# A nanobody interface with ThiS

A loop glutamate, surrounded by binder side chains, was the most distinctive residue of this site on ThiS, a bacterial sulfur carrier protein.

Target sequence: MSAFFERMRVRYGQQEYEFSERMRVRALLEKLNVLPETVVVVRNEEIVTEDDWLDVEDEVELIRVVSGGFVGV

Starting nanobody: QVQLVESGGGLVQAGGTLKLSCAASGSIEGFIVVAWYRQAPGKQRELVASIIVAYRTYYADSVKGRFTISKDNAENTLYLRMNSLKPEDTAVYYCKAQWIYDGRIYEYWGQGTQVTVSS

Predicted structure:
């Protein structure tokens, strides 16, 4: 199986997830039950939006956004 | 609009040190991701180091332990300190910054500064 080494890794705070299929950012957020307005999504060290694709082997982080800025600022 | 301007490149012997600066024409406090990229002749542009503000710093494996990225909000400047330089580090270095406003991503690039490392 050529795809068993191709996994998207997703971090959200202390939680980590892996997916074996490409999907749009909006689909990822739906799977994790995360409201889009509550996070900034970073794919491979670049900010992406709900309409962007996440591919296998991407490194993805969801960073919580609170009133007045990012968590930890 | 924010303009980014790199400086501090030049010719240096292997084992040497350079400090690159990326000056912004406006405030950088709102930027979420700031980064340095490099492009050697005939190669694709590659990520060298990045800061996700107030969250974490990333370094490419090829530069870990040798390079240090930093940001100074008061001076509106991003830095890359490069120690123990190797000929393989020869490239044009670009700074990049991103922020988000009203659901849109704003991305700014500098024009680049040449770093040449002689053996």
């Amino acid at each position: 199986m050529s795809a068993f080494f191709e996994r998207m890794r997703v971090r959200y705070g202390q939680q980590e997830y892996e997916f074996s299929e490409r999907m749009r950012v909006r689909a990822l957020l739906e799977k994790l039950n995360v409201l889009p307005e509550t996070v900034v999504v970073v794919r491979n060290e670049e900010i992406v939006t709900e309409d962007d694709w996440l591919d296998v082997e991407d490194e993805v982080e969801l960073i919580r956004v609170v009133s007045g800025g990012f968590v930890g600022v | 609009q924010v303009q980014l301007v790199e400086s501090g490149g030049g010719l240096v012997q292997a084992g040497g040190t350079l400090k690159l600066s990326c000056a912004a024409s406006g405030s950088i406090e709102g930027f979420i991701v700031v980064a340095w990229y490099r492009q050697a002749p005939g190669k694709q542009r590659e990520l060298v180091a990045s800061i996700i503000v107030a969250y974490r710093t990333y370094y490419a494996d090829s530069v870990k332990g040798r390079f240090t990225i930093s940001k100074d909000n008061a001076e509106n400047t991003l830095y890359l300190r490069m120690n123990s330089l190797k000929p393989e580090d020869t490239a044009v270095y670009y700074c990049k910054a991103q922020w988000i406003y009203d659901g849109r991503i704003y991305e700014y690039w500098g024009q680049g500064t040449q770093v040449t490392v002689s053996s």

Numbering runs sequentially along each chain, without an antibody scheme. All structures and outcomes here were computed, and none was measured.

That glutamate, target E45, met binder L47, S50, R56 and Y58. Beside it, target E46 formed a salt bridge with binder K96, while target I47 lay against CDR1 and CDR3. The target's strands added hydrophobic V40, V42 and I63 and acidic E61. Each step modified the baseline, meaning the best design so far, and all substitutions were in the binder.

## CDR2 and the target strands

Step 1 combined S to T at position 50, I to K at position 52 and A to I at position 54. S50 had hydrogen-bonded to target E45, I52 had rested on target V42 and I63, and A54 on target V73. The variant scored below the baseline and could not be placed reliably. Lysine's charge may have suited the hydrophobic strands poorly, though it was not tested alone.

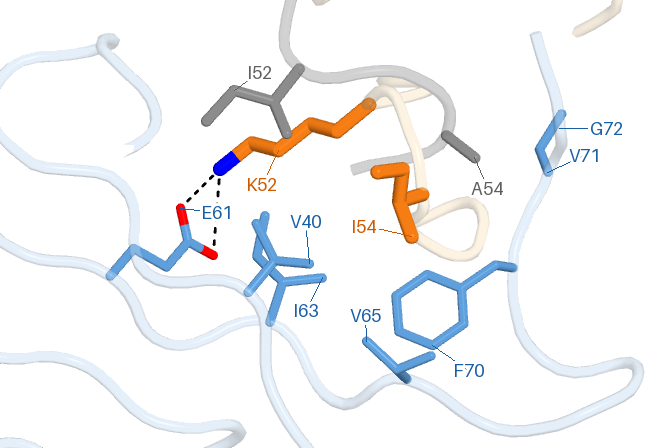
Substitutions I to K at position 52 and A to I at position 54 appear near target V40, E61 and I63, with old side chains gray, new ones orange and target residues blue. Here and below, any dashes link polar atoms that lie close in one sampled model; the text goes by what most predictions agree on, which may be fewer bonds.

## The loop around target I47

Step 2 changed V to L at position 33 and Q to I at position 98. Both original residues touched target I47, and Q98 also hydrogen-bonded to its backbone and contacted target E46. Predicted binding was weaker, with an uncertain pose. Isoleucine's side chain cannot form hydrogen bonds, a plausible cause, although leucine may have contributed.

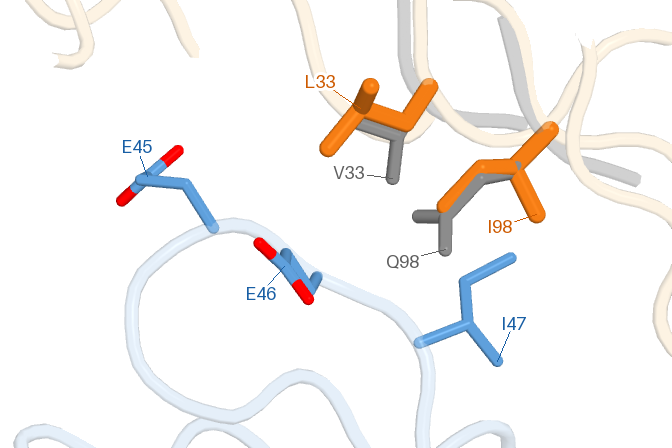
Q to I at position 98 and V to L at position 33 are overlaid on the earlier pose beside target E45, E46 and I47.

Step 3 paired I to L at position 100 with I to D at position 105. I100 had grazed target V40, while I105 covered target I47, V48 and T49. The design underperformed in silico and had no dependable pose. A carboxylate was probably a poor match for that largely nonpolar stretch.

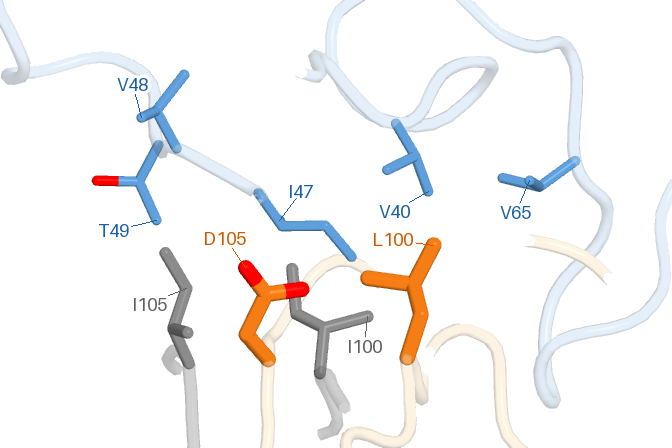
I to L at position 100 and I to D at position 105 appear with target V40, I47, V48 and T49.

## The CDR1 and CDR2 rim

In step 4, V to I at position 53 enlarged a residue that only brushed target V73. Predicted affinity decreased. No reliable pose emerged, and the faint original contact did not explain the loss.

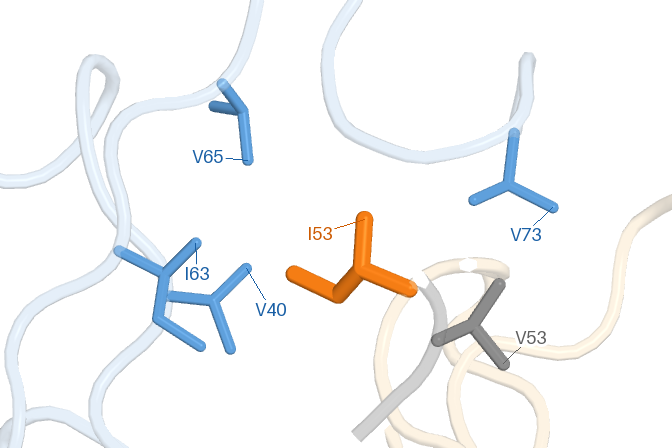
V to I at position 53 is shown with target V40, I63, V65 and V73.

Step 5 changed G to P at position 30, where glycine had made no lasting target contact. The variant outperformed the baseline in silico and replaced it. Proline made no steady contact either, but binder V33 gained packing on target V42. Because proline restricts the backbone, it may have helped hold CDR1 in a useful shape.

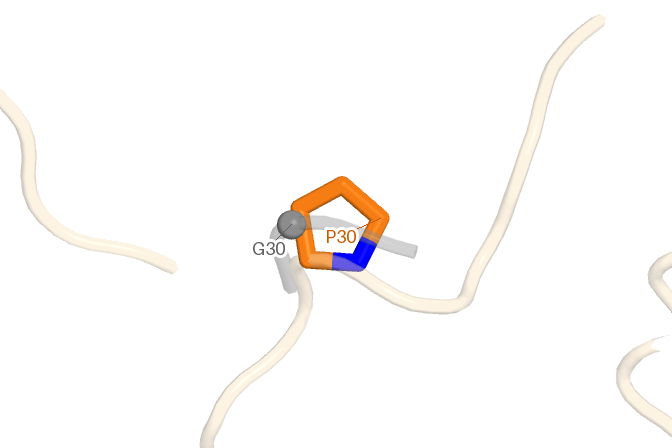
G to P at position 30 is shown with no target residue near enough to draw.

## Around target E45, E61 and I47

Step 6 introduced S to R at position 50, Y to H at position 55 and Y to N at position 58. S50 and Y58 had both contacted target E45, the serine through a hydrogen bond, and Y55 had leaned on target E61 and V73. Predicted binding was far weaker, and the pose was unresolved. Despite its complementary charge, arginine may have been too large for the serine's place.

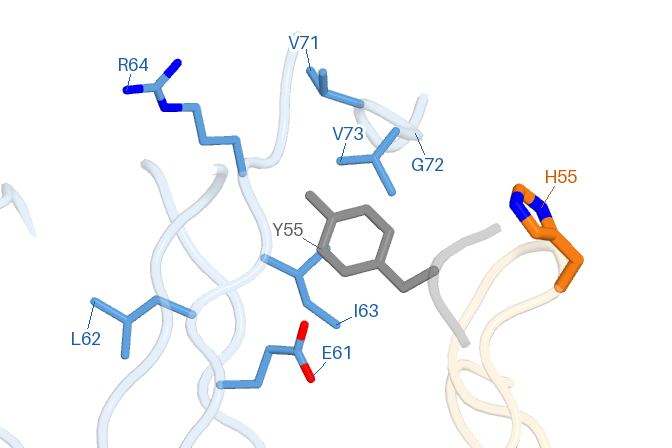
Y to H at position 55 is overlaid on the earlier pose near target E61, I63 and V73.

Step 7 combined R to Y at position 56, Y to H at position 58 and I to L at position 105. R56 had formed salt bridges with target E45 and E61, although near the positive target R11. Y58 had touched target E45, and I105 target I47 through T49. The variant scored far below the baseline, without a trustworthy pose. Losing the salt bridges was a likely cause, though not an isolated one.

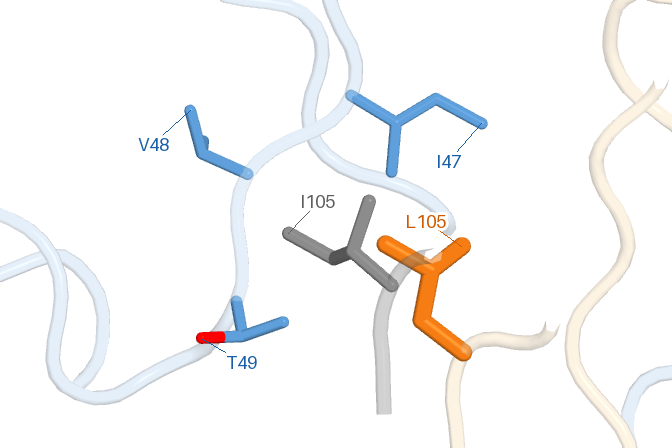
I to L at position 105 appears beside target I47, V48 and T49.

Step 8 made I to L at position 100 alone, where isoleucine lightly touched target V40 and I47. Predicted affinity was about the same, so the baseline stayed. Leucine still grazed target V40, while binder V33 lost target V42. This tolerance suggested that the aspartate had caused the loss in step 3.

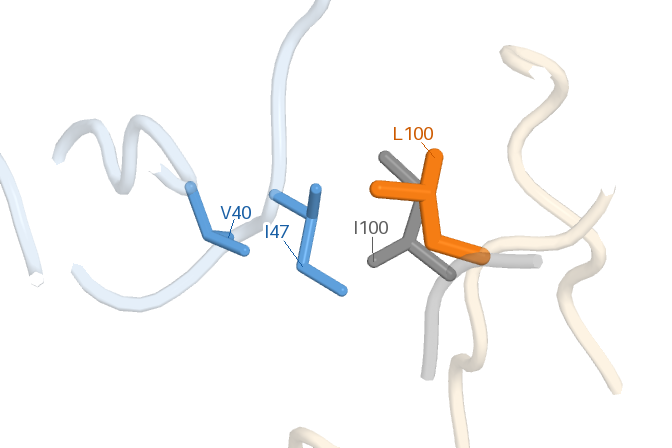
I to L at position 100 is drawn with target V40 and I47.

Step 9 changed only Y to H at position 55, where tyrosine lay against target E61 and V73. The variant scored level with the baseline and was not kept. Histidine held no steady contact, but binder I32 gained target V71, and binder E107 no longer sat close to the like charge of target E46. The tyrosine's packing seemed dispensable.

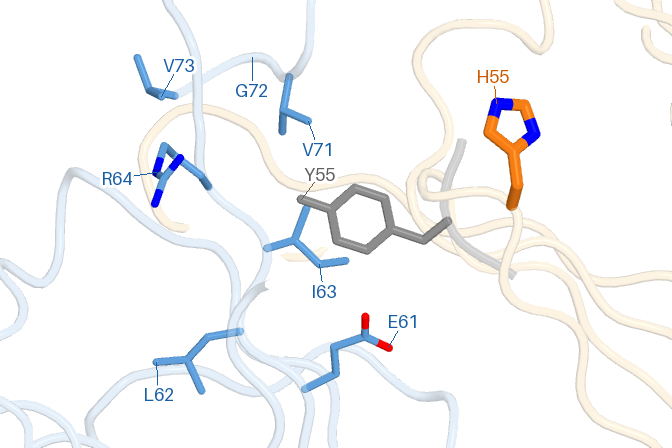
Y to H at position 55 appears near target E61, I63 and V73.

In step 10, Y to K at position 58 replaced a ring resting on target E45. Predicted binding was essentially unchanged, and tyrosine was retained. Lysine packed against the same glutamate without a salt bridge. Binder V33 also reached target E45, while binder Y37 lost a hydrogen bond to target E46, so gains and losses may have cancelled.

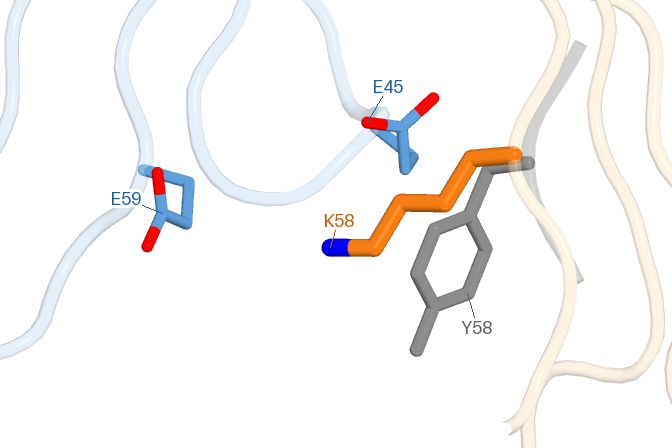
Y to K at position 58 is shown with target E45 and E59.

Step 11 paired S to I at position 50 with R to Y at position 56. The serine had hydrogen-bonded to target E45, and the arginine had bridged target E45 and E61. Predicted affinity decreased sharply, leaving no credible pose. Together with steps 6 and 7, this suggested that the glutamates needed these polar partners, though neither position was varied alone.

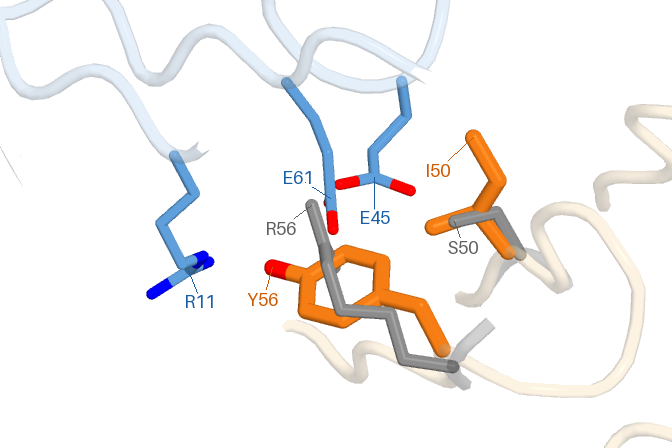
R to Y at position 56 and S to I at position 50 are overlaid on the earlier pose near target R11, E45 and E61.

## CDR3 at target E46 and I47

Step 12 changed W to F at position 99, where tryptophan skimmed target I47. The design performed comparably in silico, and the baseline stood. Phenylalanine made the same marginal contact, suggesting that the larger ring added little.

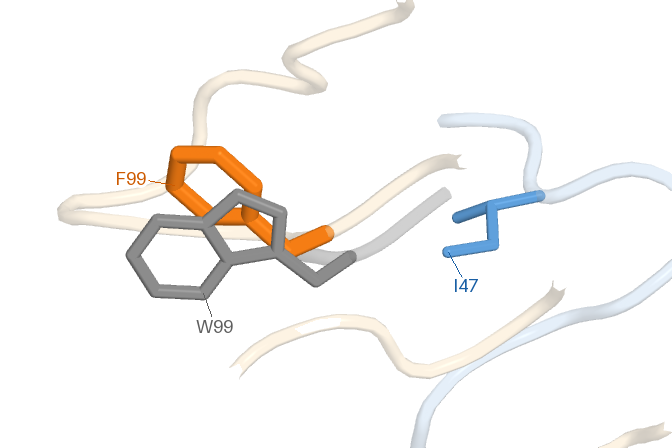
W to F at position 99 appears beside target I47.

Step 13 changed E to R at position 107, where the glutamate sat near the similarly charged target E46. Predicted binding was stronger, and this became the baseline. Arginine formed a salt bridge with target E46 and a hydrogen bond to the backbone of target I47. Binder Q98 gained a hydrogen bond to the backbone of target E45, while binder Y58 lost its packing on that residue. Turning repulsion into attraction probably explained the gain.

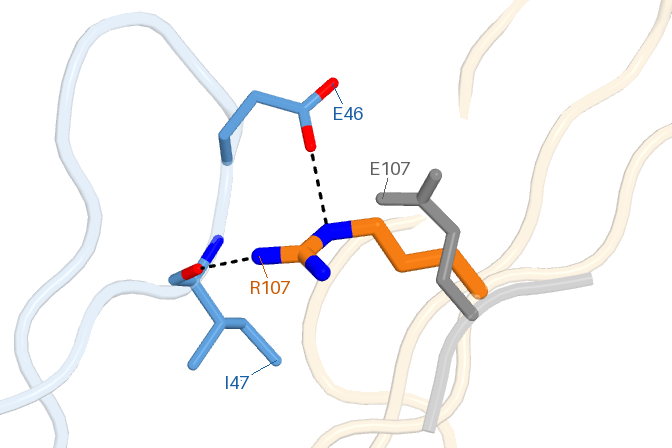
E to R at position 107 is drawn with target E46 and I47.

## Across the target's loop and strands

Step 14 combined V to I at position 33 with Y to K at position 58. V33 had contacted target V42, while Y58 by then had no stable partner. The pair scored above the baseline and was carried forward. I33 reached both target V42 and I47, and K58 formed a salt bridge with target E45, although binder I32, S50 and Q98 each lost some packing. Either substitution could have helped, since lysine's earlier neutral result came in a different background.

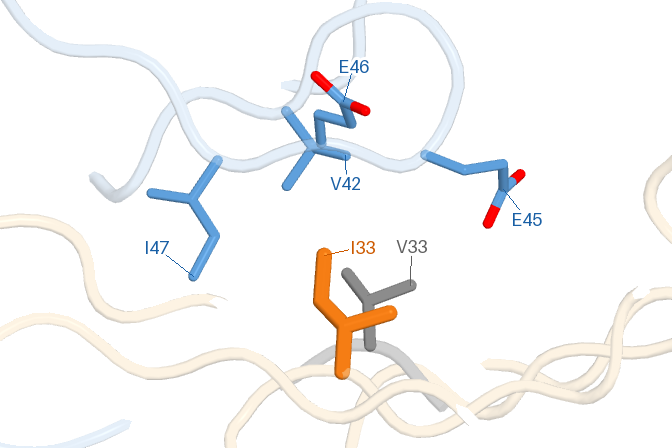
V to I at position 33 appears with target V42, E45, E46 and I47.

Step 15 introduced I to P at position 32, A to L at position 54 and R to W at position 107. I32 had lain against target I47 and F70, A54 had brushed target V71 and G72, and R107 had engaged target E46 and I47. The variant underperformed by a wide margin in silico and could not be positioned reliably. Losing the arginine's polar contacts or the isoleucine's packing could each have contributed.

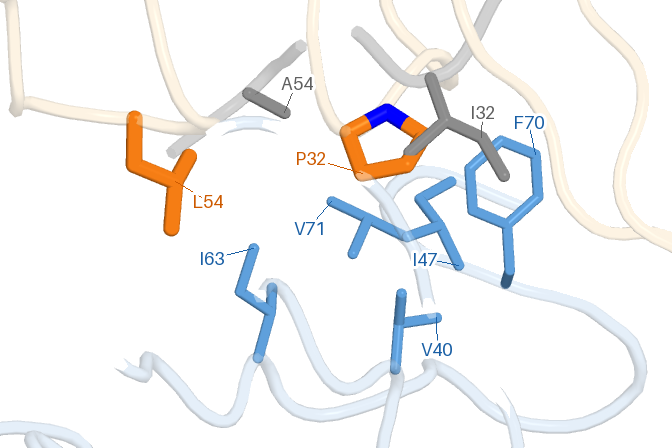
I to P at position 32 and A to L at position 54 are shown with target V40, I47, I63 and F70.

Step 16 changed I to R at position 33, I to H at position 52 and W to M at position 99. The isoleucines had together covered target V42, I47 and I63, while W99 grazed target I47. Predicted binding was much weaker, with no settled pose. Bulkier polar groups probably fitted this hydrophobic patch poorly.

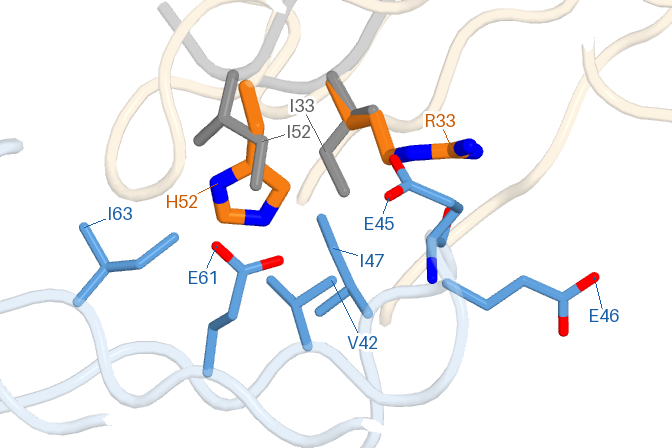
I to H at position 52 and I to R at position 33 are overlaid on the earlier pose near target V42, I47 and I63.

Step 17 combined I to T at position 52, A to I at position 54 and W to T at position 99. I52 had rested on target V42 and I63, A54 had skimmed target V71 and G72, and W99 target I47. Predicted affinity increased, and all three entered the baseline.

The pose shifted, with T52 and I54 both against target I63 and T99 still grazing target I47. Binder I32 regained target V40, I33 exchanged target V42 and I47 for E45, Y55 lost target I63, and R56 came near target R11. A smaller residue at position 52 may have complemented a larger one at 54, but no substitution could be credited alone. I54 had also appeared in step 1, so it was evidently acceptable with different companions.

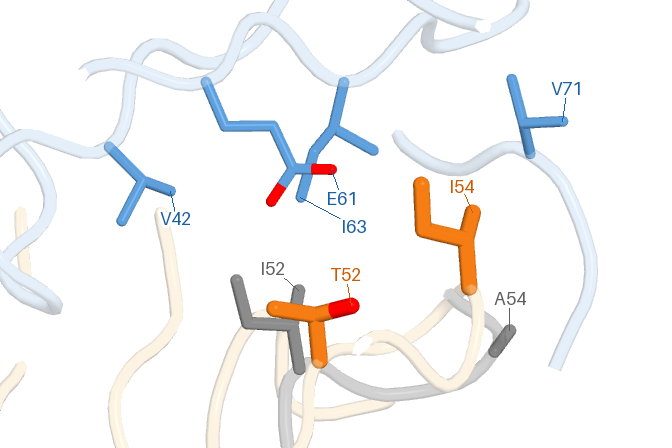
I to T at position 52 and A to I at position 54 appear with target V42, E61, I63 and V71.

## CDR1 and CDR3 near target F70 and I47

Step 18 changed P to V at position 30 and V to M at position 34. P30 by then rested on target F70, while V34 had no consistent target contact. Predicted affinity hardly moved, and neither was kept. V30 only brushed target F70, M34 made no steady contact, and binder I54 gained target V71. Proline seemed replaceable here, perhaps because valine also restricts the backbone more than glycine does.

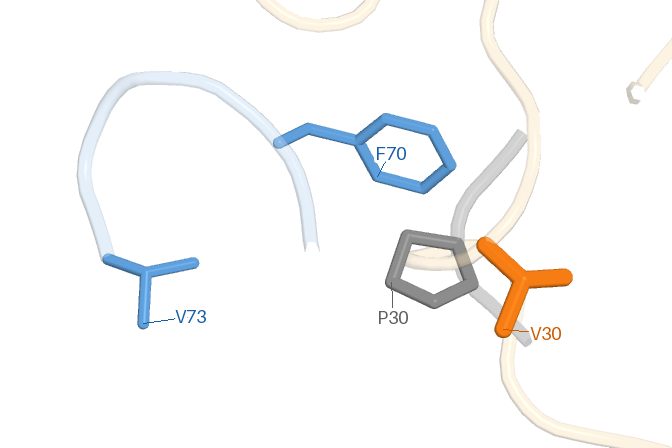
P to V at position 30 is drawn with target F70 and V73.

Step 19 introduced I to V at position 32, Q to K at position 98 and R to L at position 107. I32 had contacted target V40, I47 and F70. Q98 and R107 had hydrogen-bonded to the target loop's backbone, with R107 also pairing with target E46. The design scored far below the baseline and lacked a reliable pose. Disruption of that polar network was a likely reason, possibly compounded by reduced packing at position 32.

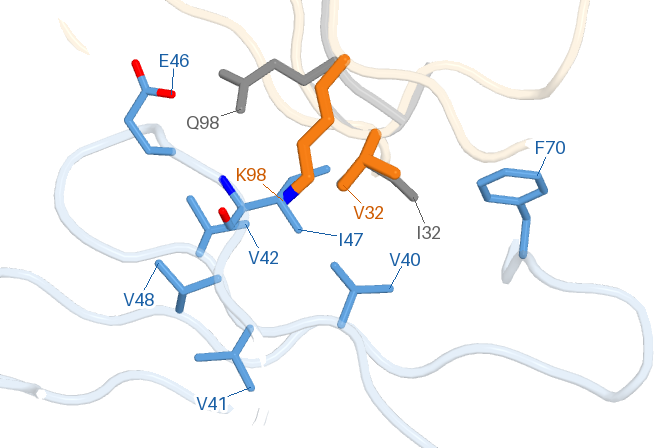
I to V at position 32 and Q to K at position 98 are overlaid on the earlier pose near target V40, E46, I47 and F70.

## The whole interface

The best design came from step 17 and differed from the start by P30, I33, T52, I54, K58, T99 and R107. Its predicted binding was far stronger than the starting nanobody's, and its interface was modelled with confidence.

Final sequence: QVQLVESGGGLVQAGGTLKLSCAASGSIEPFIIVAWYRQAPGKQRELVASITVIYRTKYADSVKGRFTISKDNAENTLYLRMNSLKPEDTAVYYCKAQTIYDGRIYRYWGQGTQVTVSS

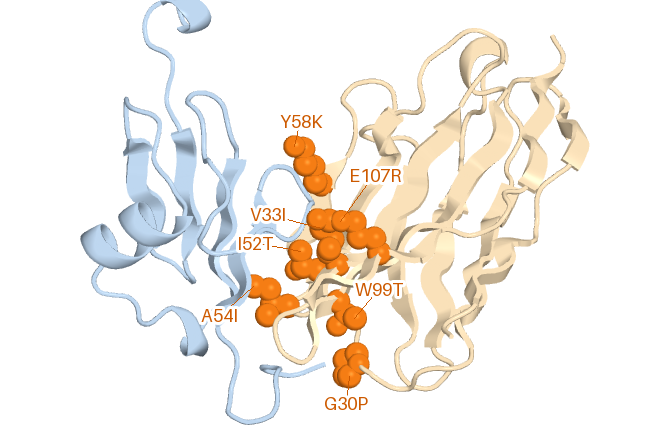
The final complex shows the target in pale blue and the binder in pale orange, with side chains that differ from the start as orange spheres.

The predictions favored positive and hydrogen-bonding partners for the target's glutamates. Binder R56 paired with target E45 and E61, and binder K96 and R107 with target E46. The small binder S50 hydrogen-bonded to target E45, binder Y37 to target E46, and binder Q98 to the loop backbone.

Around that network, they favored aliphatic packing: binder I32 on target V40, I47 and F70, binder I105 on target I47 through T49, and the branched T52, V53 and I54 on target I63. Binder position 30 appeared to prefer something less flexible than glycine, while positions 55, 58, 99 and 100 tolerated some change.

They disfavored an acid at binder position 107 and isoleucine at 53. On the less certain evidence of combined substitutions, they also argued against bulk at position 50, large polar or charged side chains at 33 and 52, aspartate at 105, and removal of binder R56, Q98 or R107.